# Editing a minibinder against BetI, one residue at a time

The target is the HTH-type transcriptional regulator BetI from Pseudovibrio.

Target sequence: MKGTTKASRTQHRILEAAIDYVQAQGGGQFSLDAIAKHAGVSKGGLLYNFPSKQALIRSMVQYHVDGTRDNIATEEQKLADDPYRHKLMRAFLKGLCSKFKEDNKAASGMLAAIADDPSLLDPVRVFHKDMYARIQDESEDPELATLVYLAVEGIHSNGMFQVLDEDQLNVEEQLERMFEILK

Starting binder sequence: GRSSFEVFLEFAVLFGAFNFAVFDGDLDRAEDILDAMERLARENGAPEYRKPLAALYRFLRRLRRRRRRR

Co-folded model of the target and the binder:
């Protein structure tokens, strides 16, 4: 593919470093200078790849969405010969669960920027529009799948808001129960 | 009555719906959903959701304040 170049690899490295940095900050403000330093590039090199903080954040959101999409596809492949219902929704649940622990701090770090500019979530909106359409088309019981979809999104957003005590509420057990009722 | 799992599931569903209302910029709908979440917790005697709800109301008030300045 023409999209895989040395510049593309550099952008990928910067994105991973930016996500790692924001995760470590736990939701504080960050600067392009700090991101460039963490990524081992000059500020000019960073700006060549991401012309603004908003462009960087939008690309970080897209990178997260792409990773989530890849996890779901992997889980779908694991379920290819599975005899139970709602393979897509069960794969979605498993694919999202594998990222809950890793993504929570990065999401909260971008919350203030997102509140100022909701368009930074456009990659998320596109992802969910596409996923919702697939869930409606592919699910044996679309109403049940929609309820679980919304519940899983509510739990996932806890990484951004940090309002649910996941250990006290036994979130992992609840996710397992959701997985089972989809069968 | 309603099990703790059923209350959790309904709360999580509403929380997801709240997120989508915020994503759409529909803050009136987002507030209606928070009110439904508050009623759910109150009617089922589930005080563990009190802190989460307070945090979400504070976040929504912050969003409304910023929108008015812009």
């Amino acid at each position: 593919m023409k999209g895989t170049t040395k510049a593309s690899r550099t952008q990928h490295r910067i994105l991973e470093a930016a996500i790692d940095y924001v995760q470590a900050q736990g939701g504080g403000q960050f600067s392009l200078d700090a991101i460039a330093k963490h990524a081992g590039v000059s500020k000019g090199g960073l700006l060549y790849n991401f012309p603004s903080k908003q462009a960087l954040i939008r690309s970080m959101v897209q990178y997260h969405v792409d990773g989530t999409r890849d996890n779901i596809a992997t889980e779908e492949q694991k379920l290819a010969d599975d005899p139970y219902r709602h393979k897509l929704m069960r794969a979605f649940l498993k694919g999202l669960c594998s990222k809950f622990k890793e993504d929570n701090k990065a999401a909260s770090g971008m919350l203030a920027a997102i509140a100022d500019d909701p368009s930074l979530l456009d990659p998320v909106r596109v992802f969910h529009k596409d996923m919702y359409a697939r869930i409606q088309d592919e699910s044996e019981d679309p109403e049940l799948a929609t309820l679980v979809y919304l519940a899983v999104e509510g739990i996932h957003s806890n990484g951004m808001f940090q309002v649910l005590d996941e250990d006290q509420l036994n979130v992992e057990e609840q996710l397992e129960r959701m997985f089972e009722i989809l069968k | 009555g309603r099990s703790s799992f059923e209350v959790f599931l309904e709360f999580a569903v509403l929380f997801g719906a709240f997120n989508f209302a915020v994503f759409d910029g529909d803050l009136d709908r987002a507030e209606d959903i928070l009110d439904a979440m508050e009623r759910l917790a109150r009617e089922n005697g589930a005080p563990e959701y009190r802190k989460p709800l307070a945090a979400l109301y504070r976040f929504l008030r912050r969003l409304r304040r910023r929108r008015r300045r812009r």

Every structure and outcome described here is a computational prediction, and none has been measured.

## Mutant 1: F59I

With F59I, in binder helix 3, predicted affinity increases greatly over the starting design. F59 lies against target L111 and F161, whereas isoleucine keeps only F161. Helix 1 adjusts too: binder F5 trades target Q174 for M178, binder F15 reaches target N158, and binder F18 meets target F161. The smaller, still hydrophobic side chain may let the whole binder settle more closely. This mutant becomes the baseline, the design on which further edits are made and judged.

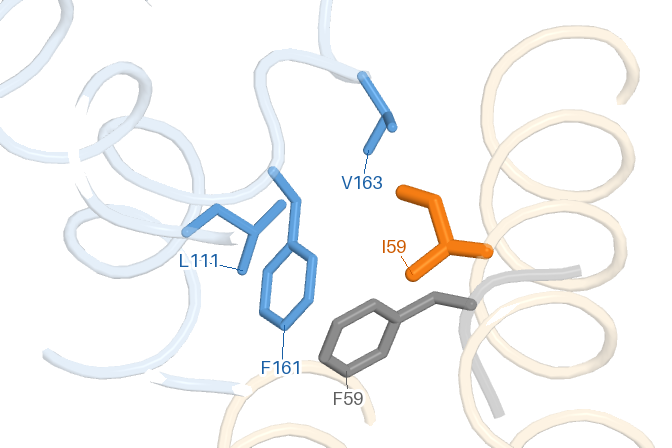
Binder edit F59I beside target L111, F161 and V163, with the old side chain in gray, the new one in orange and target residues in blue. Throughout, dashed lines are the polar contacts of just the one model drawn; the text goes by what most predictions agree on, which may be fewer bonds.

## Mutant 2: F5L

F5L, near the start of binder helix 1, ranks far lower than the baseline. The phenylalanine ring rests on target R177, M178 and I181, and with leucine the binder can no longer be placed reliably. Leucine is hydrophobic too, but probably lacks the reach and flat face to cover this stretch of target helix. F5 stays.

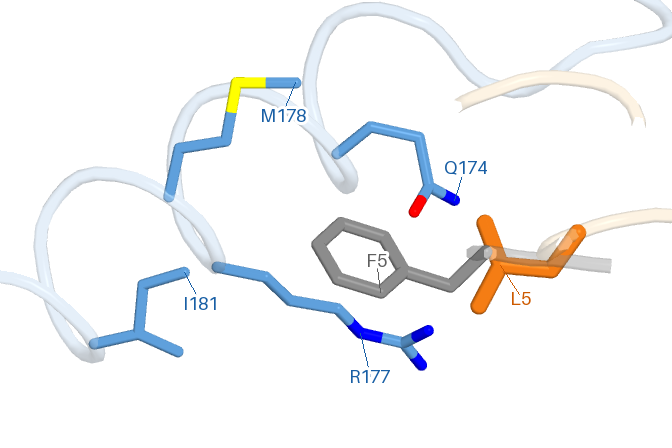
Binder edit F5L with target Q174, R177, M178 and I181.

## Mutant 3: L56V

In binder helix 3, L56V is predicted to be very damaging. L56 touches target F161 and V163, where a helix gives way to a loop, while the valine mutant has no dependable binding position. Valine is shorter and less suited to a helix, and either property could weaken this hydrophobic contact. The baseline keeps L56.

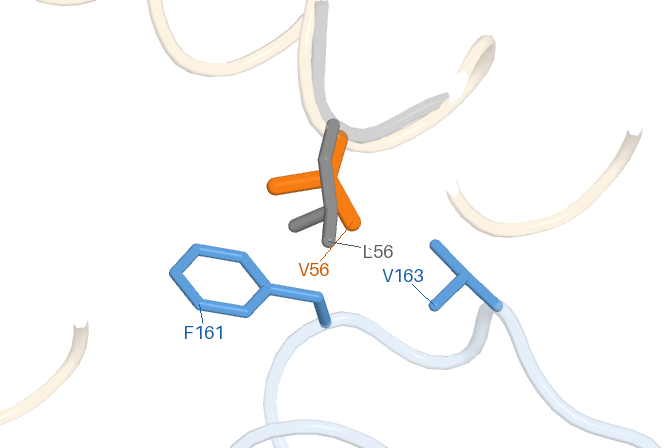
Binder edit L56V next to target F161 and V163.

## Mutant 4: F5E

Predicted affinity decreases sharply with F5E in binder helix 1. The ring that covers target R177, M178 and I181 is gone, and no convincing complex emerges. Glutamate could in principle pair with the arginine, but its charge is likely a poor match for the neighboring methionine and isoleucine. The edit is dropped.

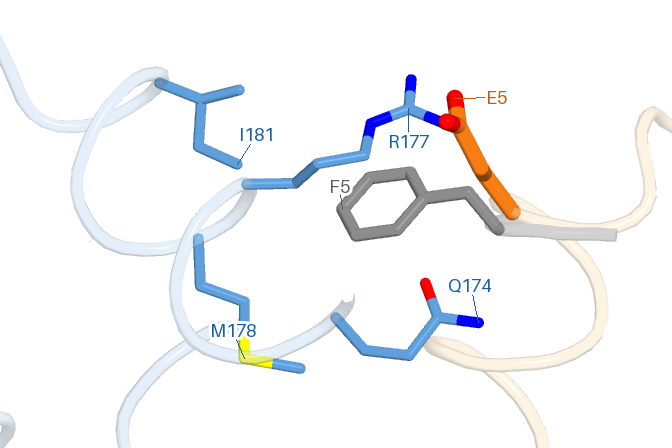
Binder edit F5E, overlaid on the baseline pose, with target Q174, R177, M178 and I181.

## Mutant 5: Y49D

The helix 3 edit Y49D underperforms in silico by a wide margin. Binder Y49 leans on target L169, and with aspartate the binder's placement becomes uncertain. A short, charged side chain presumably cannot replace the broad surface that tyrosine offers a leucine. Y49 is retained.

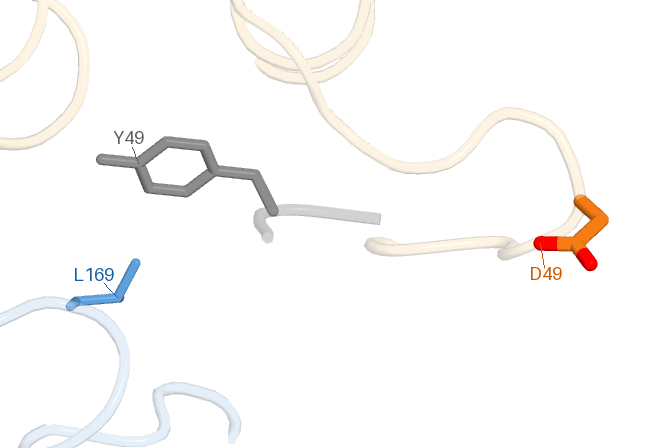
Binder edit Y49D, superimposed on the baseline pose, near target L169.

## Mutant 6: F20L

F20L, in binder helix 1, ranks lower than the baseline. F20 sits against target H128, whereas leucine makes no consistent contact with the target. The longer aromatic side chain appears better able to span the gap to the histidine ring. The baseline is unchanged.

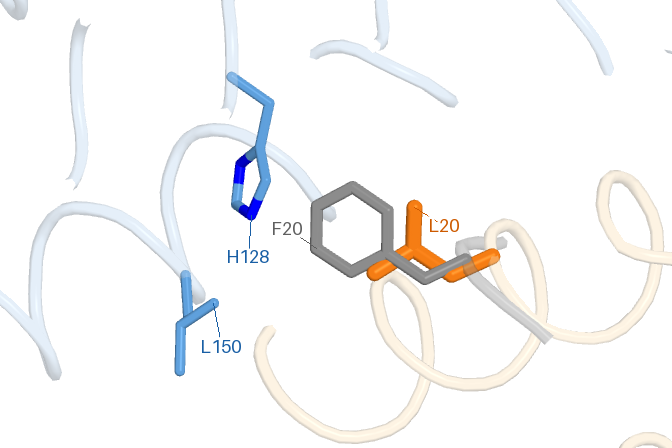
Binder edit F20L with target H128 and L150.

## Mutant 7: F5Y

Adding a hydroxyl through F5Y is predicted to be very harmful. Binder F5 fits against target R177, M178 and I181, but the tyrosine version yields no trustworthy arrangement of the two proteins. An aromatic ring alone is thus not enough, perhaps because the hydroxyl crowds the site or is buried without a hydrogen-bond partner. Phenylalanine remains.

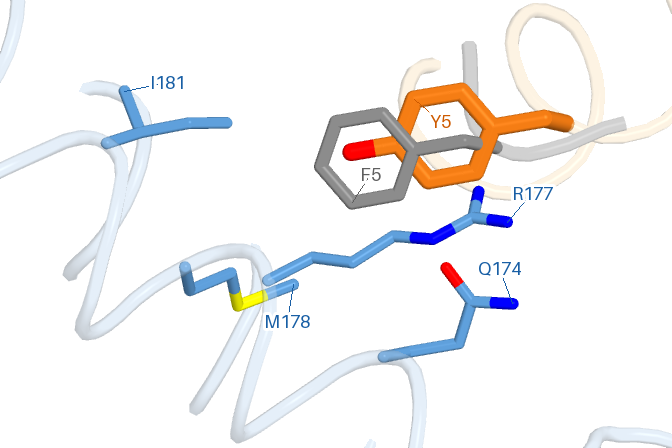
Binder edit F5Y among target Q174, R177, M178 and I181.

## Mutant 8: F15V

A large decrease in predicted affinity follows F15V, in the middle of binder helix 1. F15 spreads across target G154, N158, F161, V163 and L164, and valine holds on to G154 alone. Nearby, binder F18 loses target F161, and binder N19 loses target S157 and F161.

New contacts form farther away, from binder F20, F23 and R66 to target Y149, V124 and A115 respectively, but they do not compensate. Glycine has no side chain, so target G154 probably leaves a hollow that a ring fills and valine cannot. F15 is kept.

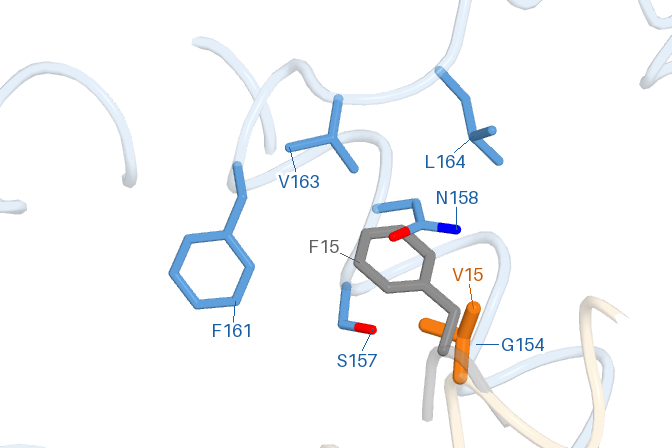
Binder edit F15V with target G154, S157, N158, F161, V163 and L164.

## Mutant 9: V13L

V13L, also in binder helix 1, ranks far below the baseline. V13 nestles against target L147, L150 and A151, while the leucine mutant cannot be positioned with confidence. Both side chains suit a nonpolar patch, so size is the likely problem: leucine may push closely packed helices apart. The edit is not carried forward.

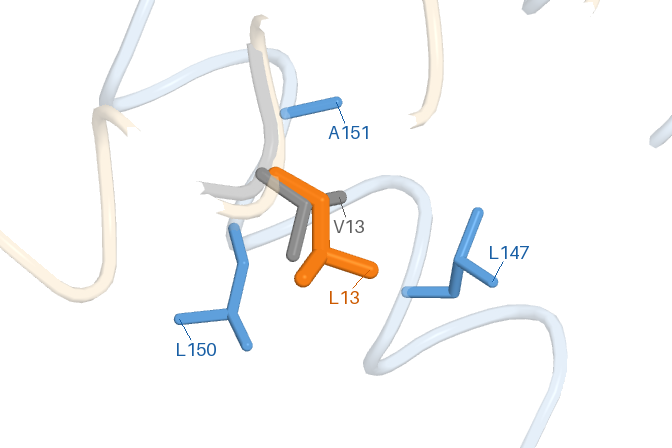
Binder edit V13L facing target L147, L150 and A151.

## Mutant 10: F8Y

The helix 1 edit F8Y is predicted to be severely damaging. Binder F8 lies among target I155, V171, Q174 and M178, and tyrosine leaves the complex poorly defined. These surroundings are mostly hydrophobic, so the added hydroxyl may lose its water without gaining a partner, or may simply not fit. F8 stays.

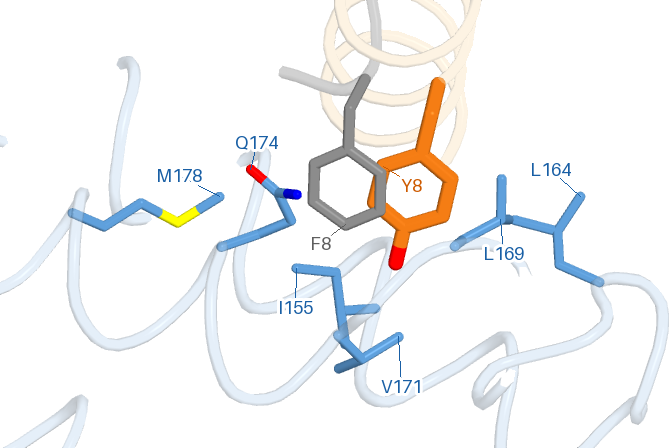
Binder edit F8Y with target I155, L164, L169, V171, Q174 and M178.

## Mutant 11: N19A

N19A, in binder helix 1, outperforms the baseline in silico. Asparagine touches target S157 and F161; alanine keeps only F161, and the adjacent binder F20 picks up target V124. Alanine favors helices and puts no polar amide beside the target's aromatic ring, either of which could explain the gain. The baseline now carries F59I and N19A.

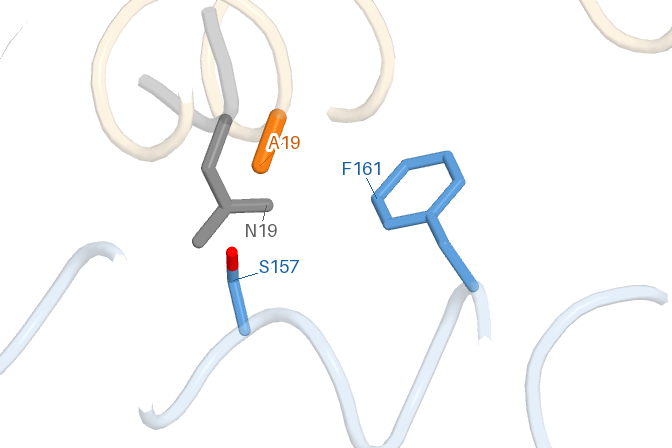
Binder edit N19A beside target S157 and F161.

## Mutant 12: F5E

Made on the updated baseline, F5E again ranks far lower. Binder F5 still rests on target R177, M178 and I181, and glutamate again leaves the binder without a reliable placement. The alanine farther along the helix seems to do nothing to ease the need for a nonpolar ring here. The edit is discarded.

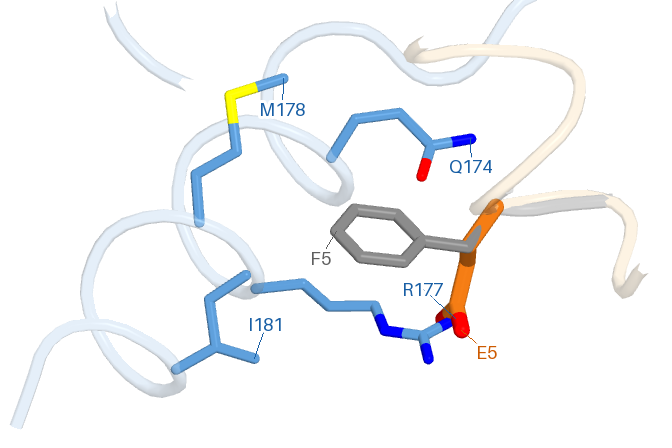
Binder edit F5E, laid over the pose of the current baseline, with target Q174, R177, M178 and I181.

## Mutant 13: A19I

With A19I in binder helix 1, predicted affinity decreases steeply. Alanine sits against target F161, but isoleucine gives no well-defined complex. Since alanine outranks both polar asparagine and hydrophobic isoleucine, this position appears to reward a small, helix-friendly residue. The baseline keeps A19.

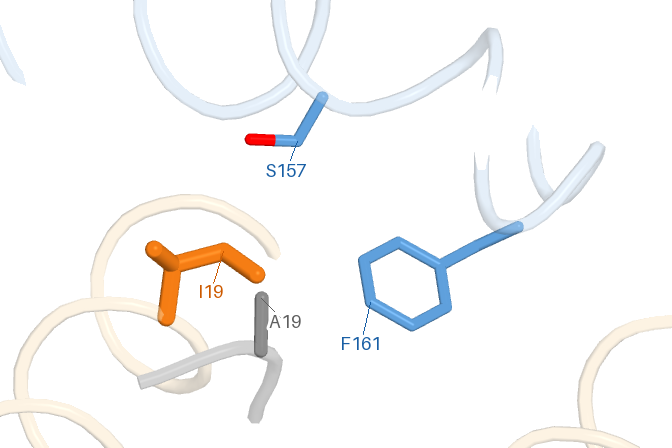
Binder edit A19I near target S157 and F161.

## Mutant 14: F15H

Exchanging one ring for another in F15H is predicted to be highly harmful. In this baseline, binder F15 contacts target N158, F161, V163 and L164; with histidine, the binding position is uncertain. Histidine is smaller and much more polar. Together with the valine result, this suggests that the site needs both bulk and hydrophobicity, and F15 remains.

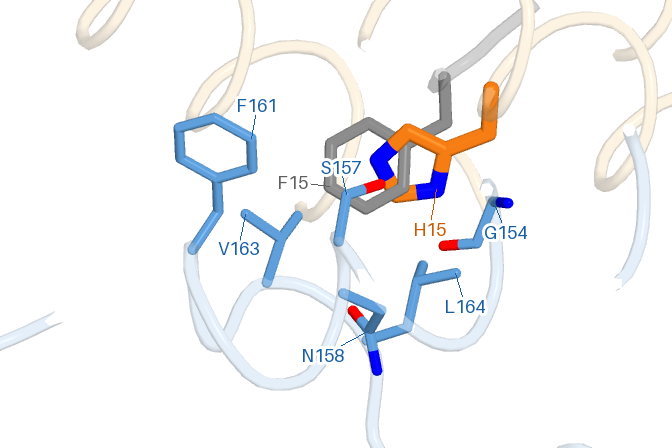
Binder edit F15H among target G154, S157, N158, F161, V163 and L164.

## Mutant 15: D24S

D24S, toward the end of binder helix 1, is predicted to be harmless, ranking about level with the baseline. The salt bridge from D24 to target R125 disappears, and serine only grazes target P118. Binder R66 gains a contact with target D116, while binder F20 loses target V124. The salt bridge may contribute little, as is common for charge pairs near water, or the changes may offset one another. With no clear gain, D24 stays.

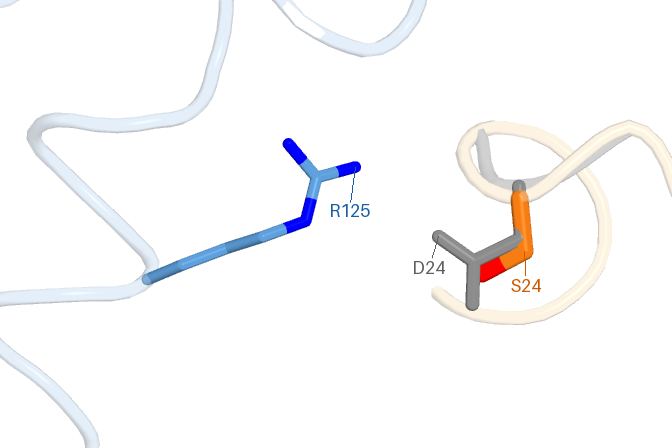
Binder edit D24S with target R125.

## Mutant 16: F5W

The larger ring of F5W underperforms heavily in silico. Tryptophan keeps the contacts of binder F5 with target R177, M178 and I181, and adds Q174. However, binder L9 loses target M178, and binder F20 loses target V124. The bulky side chain may shift helix 1 out of its best position, though the contacts alone hardly explain so large a drop. Touching more residues does not guarantee a better fit, and F5 is retained.

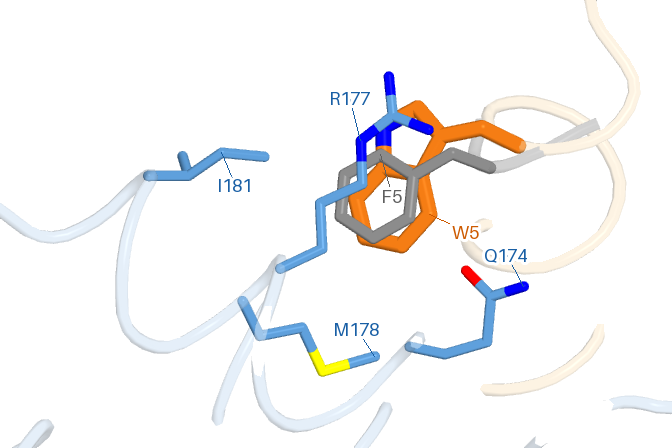
Binder edit F5W against target Q174, R177, M178 and I181.

## Mutant 17: V13A

V13A, in binder helix 1, is predicted to be advantageous. Alanine preserves valine's contacts with target L150 and A151. Meanwhile binder L9 gains target L147 and V148, and binder F20 exchanges target V124 for L150. A smaller side chain probably lets the helices draw closer, which also fits the poor showing of leucine here. V13A joins F59I and N19A in the baseline.

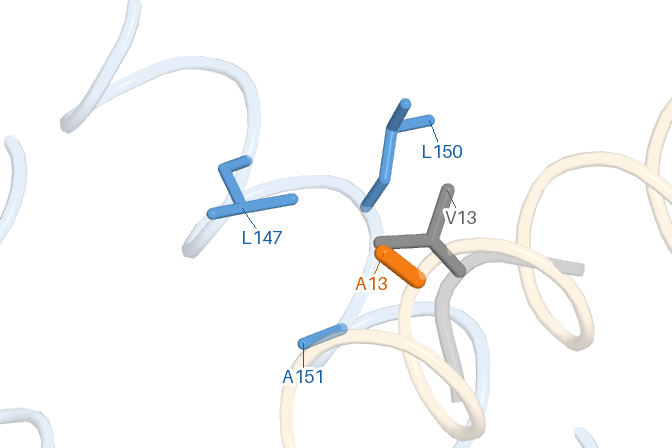
Binder edit V13A with target L147, L150 and A151.

## Mutant 18: F8M

The helix 1 edit F8M is predicted to be tolerated, with essentially no change in rank. Binder F8 contacts target I155, L169, V171, Q174 and M178, while methionine keeps only I155 and Q174. The contacts do not explain why this costs so little. Flexible, nonpolar methionine may adapt to the site in a way that rigid, hydroxyl-bearing tyrosine cannot. The baseline keeps F8.

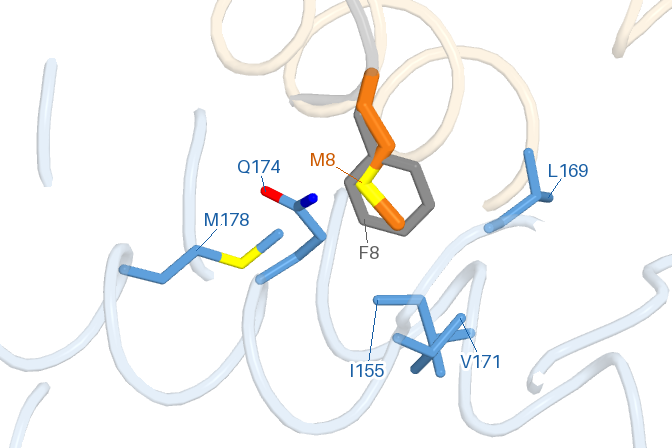
Binder edit F8M with target I155, L169, V171, Q174 and M178.

## The final design

The best design overall is mutant 17, which combines V13A, N19A and F59I. It ranks far higher than the starting design, and its interface is predicted with confidence.

Final binder sequence: GRSSFEVFLEFAALFGAFAFAVFDGDLDRAEDILDAMERLARENGAPEYRKPLAALYRILRRLRRRRRRR

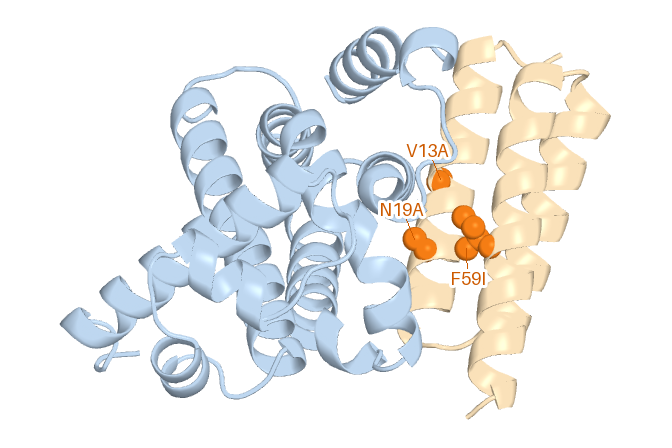
The whole final complex, with the target in pale blue, the binder in pale orange and the side chains that differ from the start as orange spheres.

## What BetI wants from a binder

The predictions favor a largely hydrophobic interface carried by binder helix 1. Phenylalanine is preferred over every alternative tried at position 5, against target R177, M178 and I181, and at position 15, between target G154 and the V163 and L164 loop. Binder position 8 accepts phenylalanine or methionine beside target I155, and position 20 does better with phenylalanine than leucine beside target H128. On binder helix 3, the predictions favor keeping Y49 against target L169, and L56 against target F161 and V163.

Among these anchors, smaller side chains rank higher: alanine at binder positions 13 and 19, and isoleucine in place of phenylalanine at 59. The salt bridge from binder D24 to target R125 appears dispensable.

The predictions argue against adding bulk at binder positions 5, 13 and 19, and against shrinking the side chains at 5, 15, 20 and 56. They also disfavor the polar or charged replacements tried at 5, 8, 15 and 49. The favored binder has well-fitted nonpolar anchors, with neighbors small enough to let them reach the target.